# Mutating a minibinder against a halobacterial output domain

Target, a halobacterial output domain-containing protein from Halosimplex (possibly one domain of it): MNHQTDADATEAYEVELDSVDADSPSVAVIRTVAALTDTPLDSLDYIGETVDPDALDAILASGDDGGCRVTFRYEGYVVEVVGTERLRLRPAAHRSVDAARD

Starting binder, 86 residues: PNPSIPLYIELVRPSKDGERVRLIIEVEAVPRAARLVFRYEGGEVITRVVPLSEPERIDAVLREQMPDEVAEHLMALIRVQIRRLQ

The site combines a target strand, C68 to R73, with a neighboring helical surface that includes T50, A55, L56, A58 and I59. The binder's first strand pairs with the target strand through backbone hydrogen bonds from Y8, E10 and V12, while its second helix covers the helical surface with H73, L74, L77 and V80.

All structures and binding outcomes here come from computation, not measurement. Mutations always refer to the binder, and each design is compared with the baseline, the best design so far, which begins as the starting sequence.

## Y8F

Predicted binding is weaker with Y8F. Both residues make the same backbone hydrogen bond from the binder's first strand to target T71. The mutation removes only a hydroxyl, and the contacts don't show why that matters.

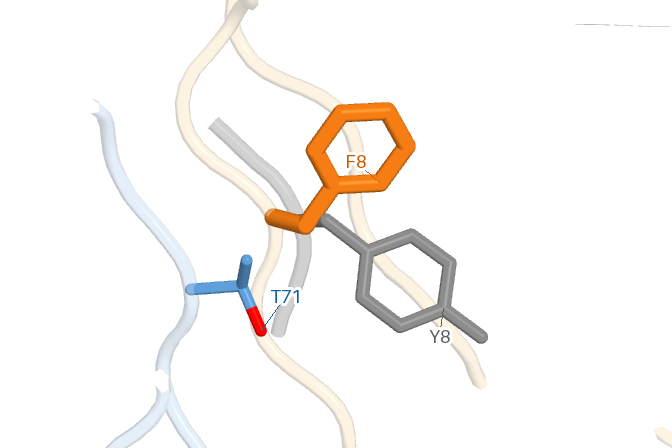
Y8F beside target T71, with the old side chain in gray, the new one in orange and target residues in blue. The close-ups each come from a single predicted structure, whose polar contacts are dashed; the description keeps to bonds found in a majority of the models.

## I9Y+E10W

The calculation disfavors I9Y+E10W. Y9 still lies against target V70, but W10 only grazes target R69, losing the glutamate's salt bridge and backbone hydrogen bond. Binder Y8 also loses its bond to target T71, although binder A76 gains contact with target D52. Two bulky rings may distort the strand pairing.

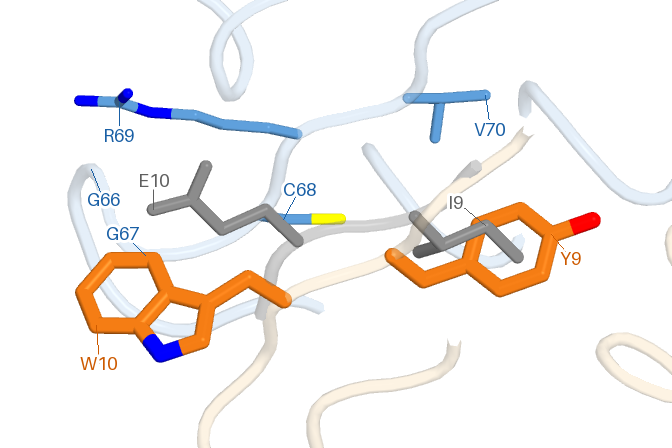
I9Y+E10W with target residues G66 through V70.

## I9V+L74Q

I9V+L74Q has a large negative predicted effect, and the complex can no longer be modelled reliably. In the baseline, binder I9 meets target V70 and binder L74 meets target I59. Shrinking one and making the other polar plausibly undermines the hydrophobic interface, but their shares can't be separated.

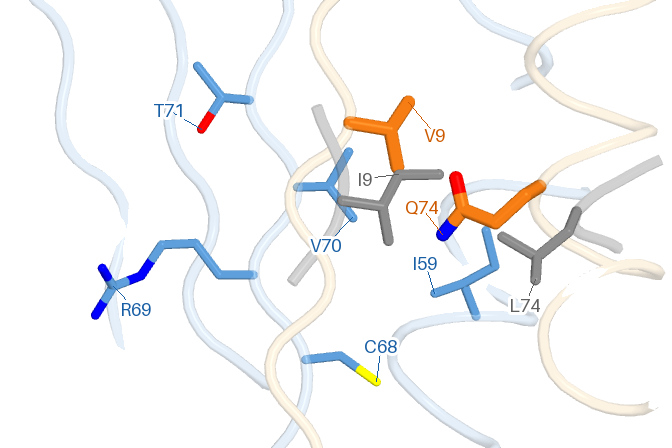
I9V+L74Q with target I59 and C68 through T71.

## L74F

On its own, L74F is disfavored by the calculation. The ring keeps leucine's contact with target I59, but farther along the binder helix V80 loses target D52. Perhaps the larger side chain nudges the helix out of position.

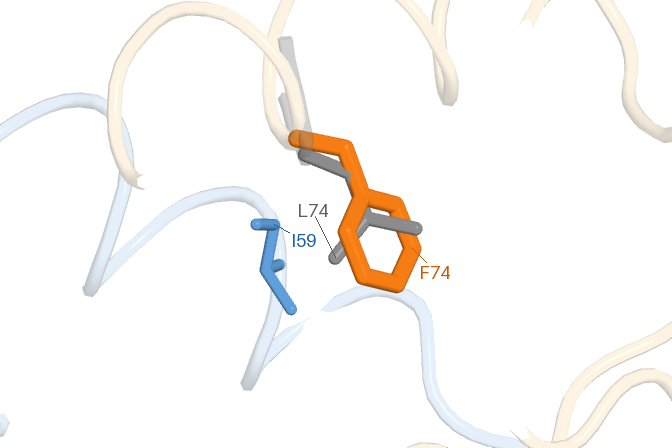
L74F next to target I59.

## P6N

P6N leaves predicted binding about the same. The proline, early in the binder's first strand, only brushes target T71 and F72, and asparagine makes no lasting contact. Those light contacts appear dispensable.

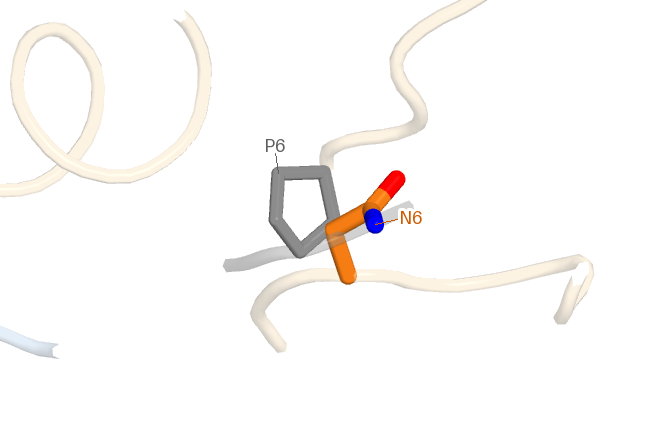
P6N, with no target residue near enough to be drawn.

## A76L+R83H

The predicted effect of A76L+R83H is negative. On the binder helix, A76 sits at the fringe of target D52 and A55, and leucine makes fuller contact with A55. Position 83 has no persistent target contact with either side chain, so the contacts leave the decline unexplained.

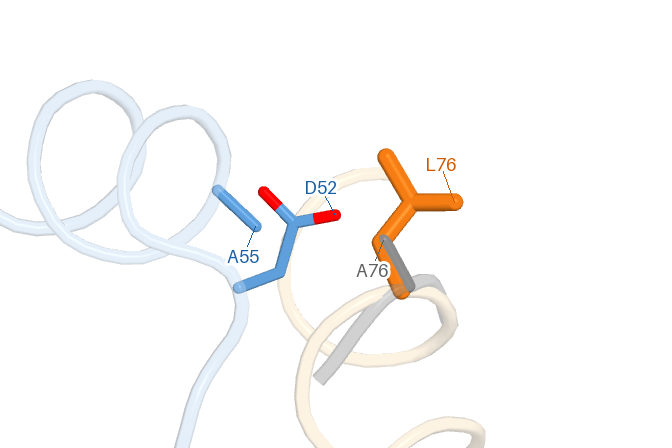
A76L with target D52 and A55.

## E10S+V12Y

The calculation sees little difference with E10S+V12Y. S10 gives up the salt bridge to target R69 but keeps the backbone hydrogen bond. Y12 rests against target G67, replacing valine's contact with G66 and backbone bond to G67. Either the salt bridge contributes little or the tyrosine compensates.

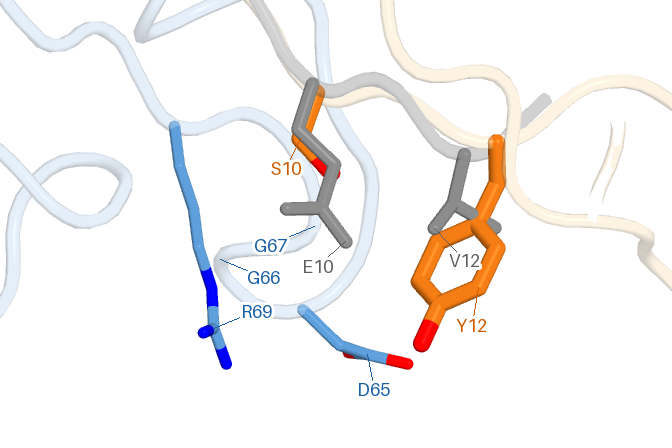
E10S+V12Y with target D65, G66, G67 and R69.

## R13M+L77V

R13M+L77V weakens predicted binding. Neither residue at binder position 13 holds a target contact. L77 reaches both A55 and L56 on the target helix, whereas the shorter valine reaches only A55. That lost hydrophobic contact is the likelier cause, though the mutation isn't tested alone.

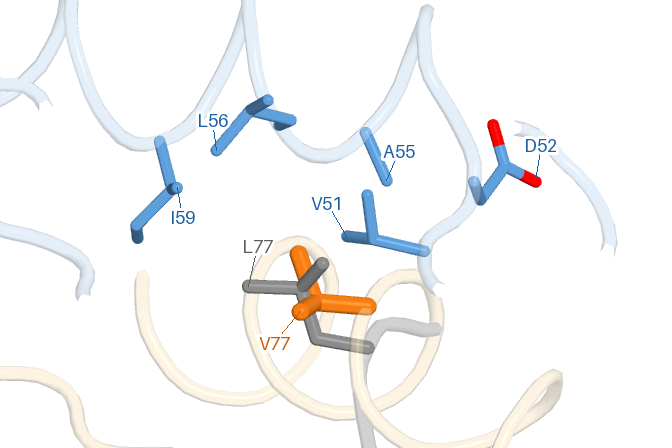
L77V with target V51, D52, A55, L56 and I59.

## L11I

The predicted effect of L11I is neutral. Isoleucine keeps this strand position's contact with target C68 and adds one with I59. Either aliphatic shape seems to fit, and the extra contact brings no clear benefit. The starting sequence is still the baseline.

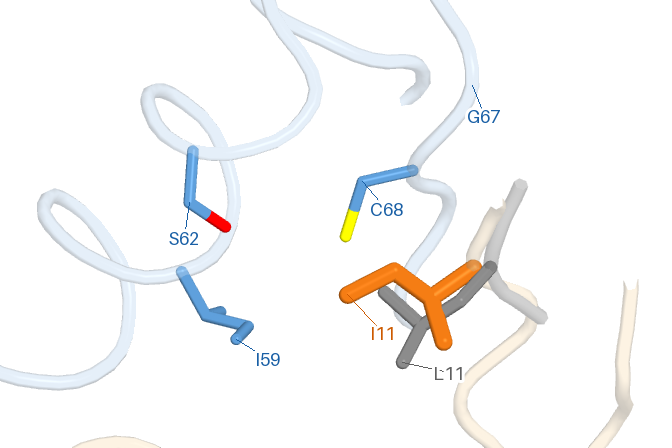
L11I with target I59, S62, G67 and C68.

## P6E+Y8R

Predicted binding is much stronger with P6E+Y8R, which becomes the baseline. R8 keeps tyrosine's backbone hydrogen bond to target T71. E6 brushes target T71 and F72 as proline did, and now also target R73.

An acid near that arginine could be electrostatically helpful, and the neutral P6N result suggests that removing proline is not enough. Still, the contacts change little, and neither mutation can be credited alone.

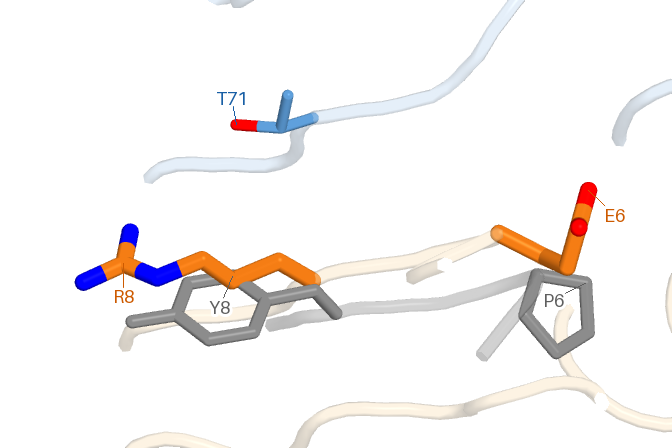
P6E+Y8R near target T71.

## R8L

R8L is strongly favored by the calculation and is carried forward with E6. The backbone hydrogen bond to target T71 is unchanged, so it doesn't explain the gain. Leucine may suit the strand better than a long cation does, particularly near the target's R69 and R73. Hydrophobicity alone seems insufficient, since Y8F was disfavored in the starting binder.

In this new baseline, binder E6 forms a salt bridge with target R73, and binder R20 forms one with target D64. E10 keeps its backbone bond to target R69 but no longer has the salt bridge.

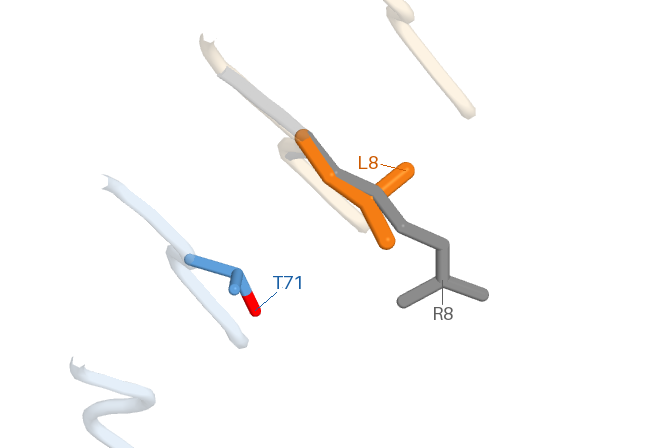
R8L beside target T71.

## L77F+R84F

With L77F+R84F, predicted binding is far weaker. F77 adds target V51, I59 and V70 to leucine's A55 and L56, yet binder H73 loses target I59. F84 only skims target E49 and T50, which arginine contacted well. The ring at 77 may crowd the interface, while the ring at 84 removes a positive charge beside an acid.

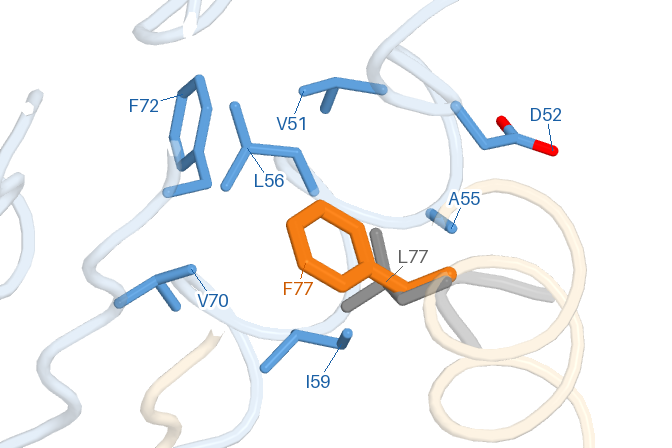
L77F with target V51, D52, A55, L56, I59, V70 and F72.

## E10R+V12A

The calculation strongly disfavors E10R+V12A. R10 loses the backbone bond to target R69 and only grazes G67. A12 contacts target D64 but lacks valine's backbone bonds to D64 and G67. The salt bridges from binder E6 and R20 disappear too. The strand pairing seems to slip, possibly because R10 repels target R69 or because alanine is a poorer strand former.

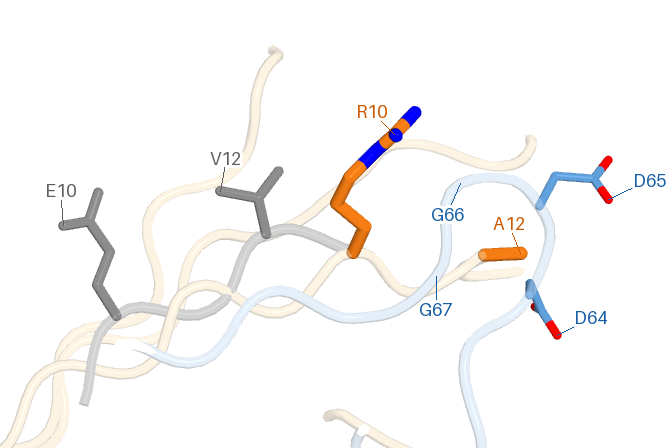
E10R+V12A with target D64 through G67, the old binder overlaid on the new pose.

## R13K+R20E

R13K+R20E has a negative predicted effect. K13 loses arginine's faint contacts with target S62 and D64. On the binder's second strand, R20E removes the salt bridge to target D64 and leaves no stable contact. Reversing the charge near an acidic loop is the more plausible cause.

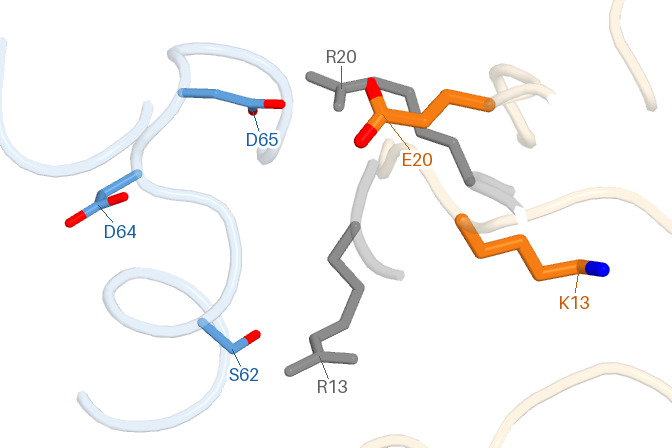
R13K+R20E with target S62, D64 and D65.

## E10Q

Predicted binding is much weaker with E10Q. Glutamine keeps the backbone bond to target R69 and also lies against that residue. However, binder L11 loses target C68, and binder V12 loses its backbone bond to target G67.

The negative charge may help position this stretch even without a salt bridge. Any such need depends on context, since E10S+V12Y was tolerated in the starting binder.

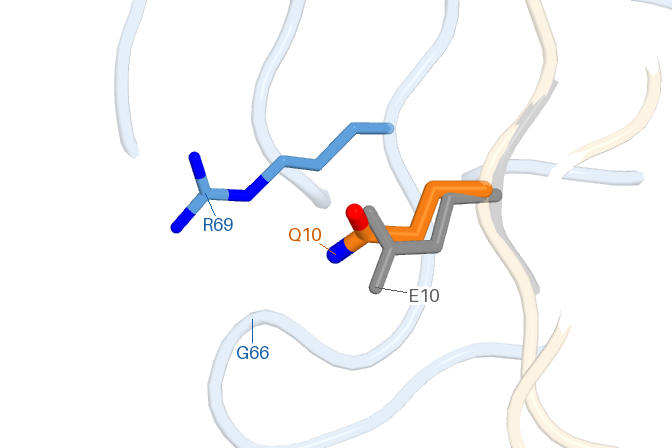
E10Q with target G66 and R69.

## L7F+L77Q

L7F+L77Q is heavily disfavored by the calculation, which yields no trustworthy placement of the binder. In the baseline, binder L7 lightly contacts target V70, T71 and F72, while binder L77 sits against target A55 and L56. An amide is probably a poor match for that nonpolar patch, though the bulkier F7 could also contribute.

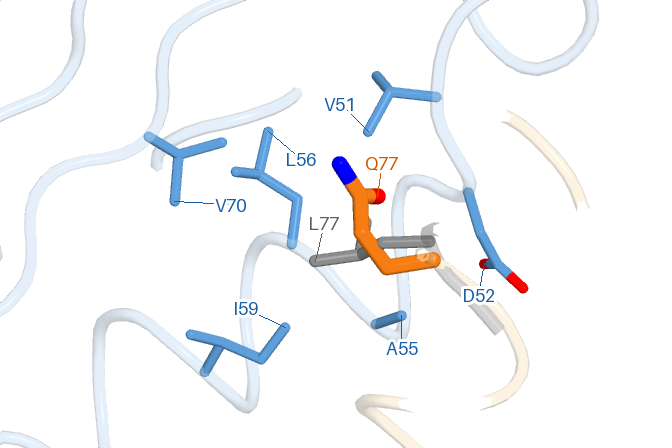
L77Q with target V51, D52, A55, L56, I59 and V70.

## A76Q+R84D

The predicted effect is negative for A76Q+R84D. A76 fits against target D52, whereas glutamine only skims D52 and A55. D84 loses arginine's contacts with target E49 and T50, perhaps through repulsion from E49. Binder H73 also loses target I59. New contacts from binder L8 to target T71 and binder V80 to target E49 evidently don't compensate.

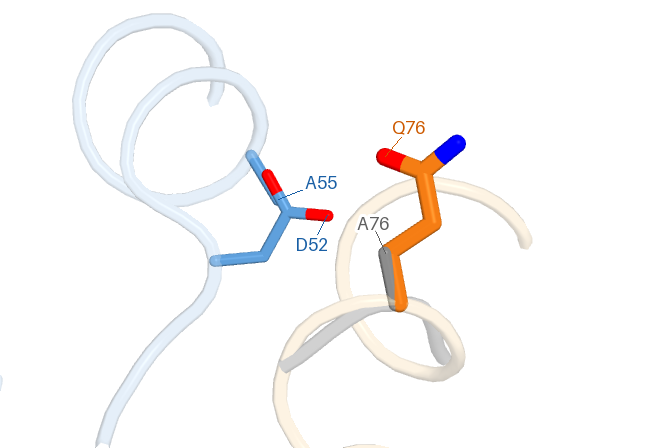
A76Q with target D52 and A55.

## L77S+R83K

L77S+R83K gives weaker predicted binding. Serine makes only glancing contact with target A55, L56 and I59, and binder position 83 again has no lasting target contact. Binder L8 gains target T71 and binder I9 gains target I59, but the small polar residue probably leaves leucine's space underfilled.

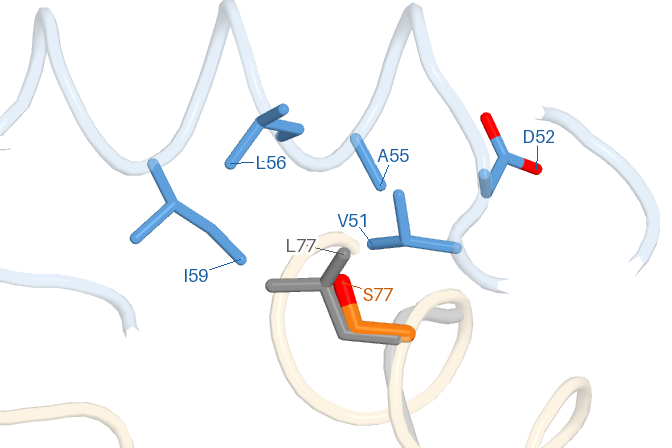
L77S with target V51, D52, A55, L56 and I59.

## The resulting binder

The best design is P6E+Y8L relative to the start, reached through P6E+Y8R and then R8L. Its predicted binding is far stronger than the starting binder's, and its interface is modelled with confidence.

Final sequence: PNPSIELLIELVRPSKDGERVRLIIEVEAVPRAARLVFRYEGGEVITRVVPLSEPERIDAVLREQMPDEVAEHLMALIRVQIRRLQ

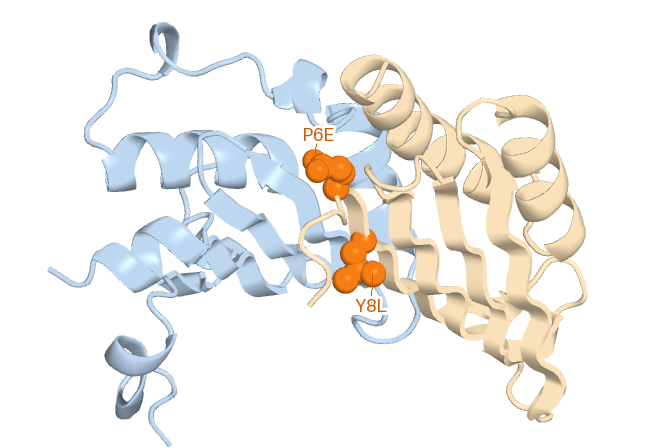
The whole final complex, with the target in pale blue, the binder in pale orange and the side chains that differ from the start as orange spheres.

## What this target wants from a binder

The predictions favor an intact strand pairing, with binder positions 8, 10 and 12 hydrogen bonded to the backbone of target T71, R69, G67 and D64. Leucine is the preferred residue tried at 8, and glutamate is the safest at 10. Between them, I9 covers target V70, and either leucine or isoleucine at 11 covers C68.

On the helix, they favor medium-sized aliphatic side chains: L74 against target I59, L77 against A55 and L56, and V80 against T50, V51 and D52. Binder H73, a small A76 and Q81, which bonds to the backbone of target T50, complete that face. Every design replacing L77 is disfavored, though each carries a second mutation.

Around the edges, the favored design has complementary charges: binder E6 with target R73, binder R20 with target D64, and binder R84 near target E49.

The predictions argue against aromatic or polar replacements at 74 and 77, charge reversals at 10, 20 and 84, and anything that loosens the strand pairing. Extra contacts alone are a poor guide here, as several designs gain them with no improvement in predicted binding.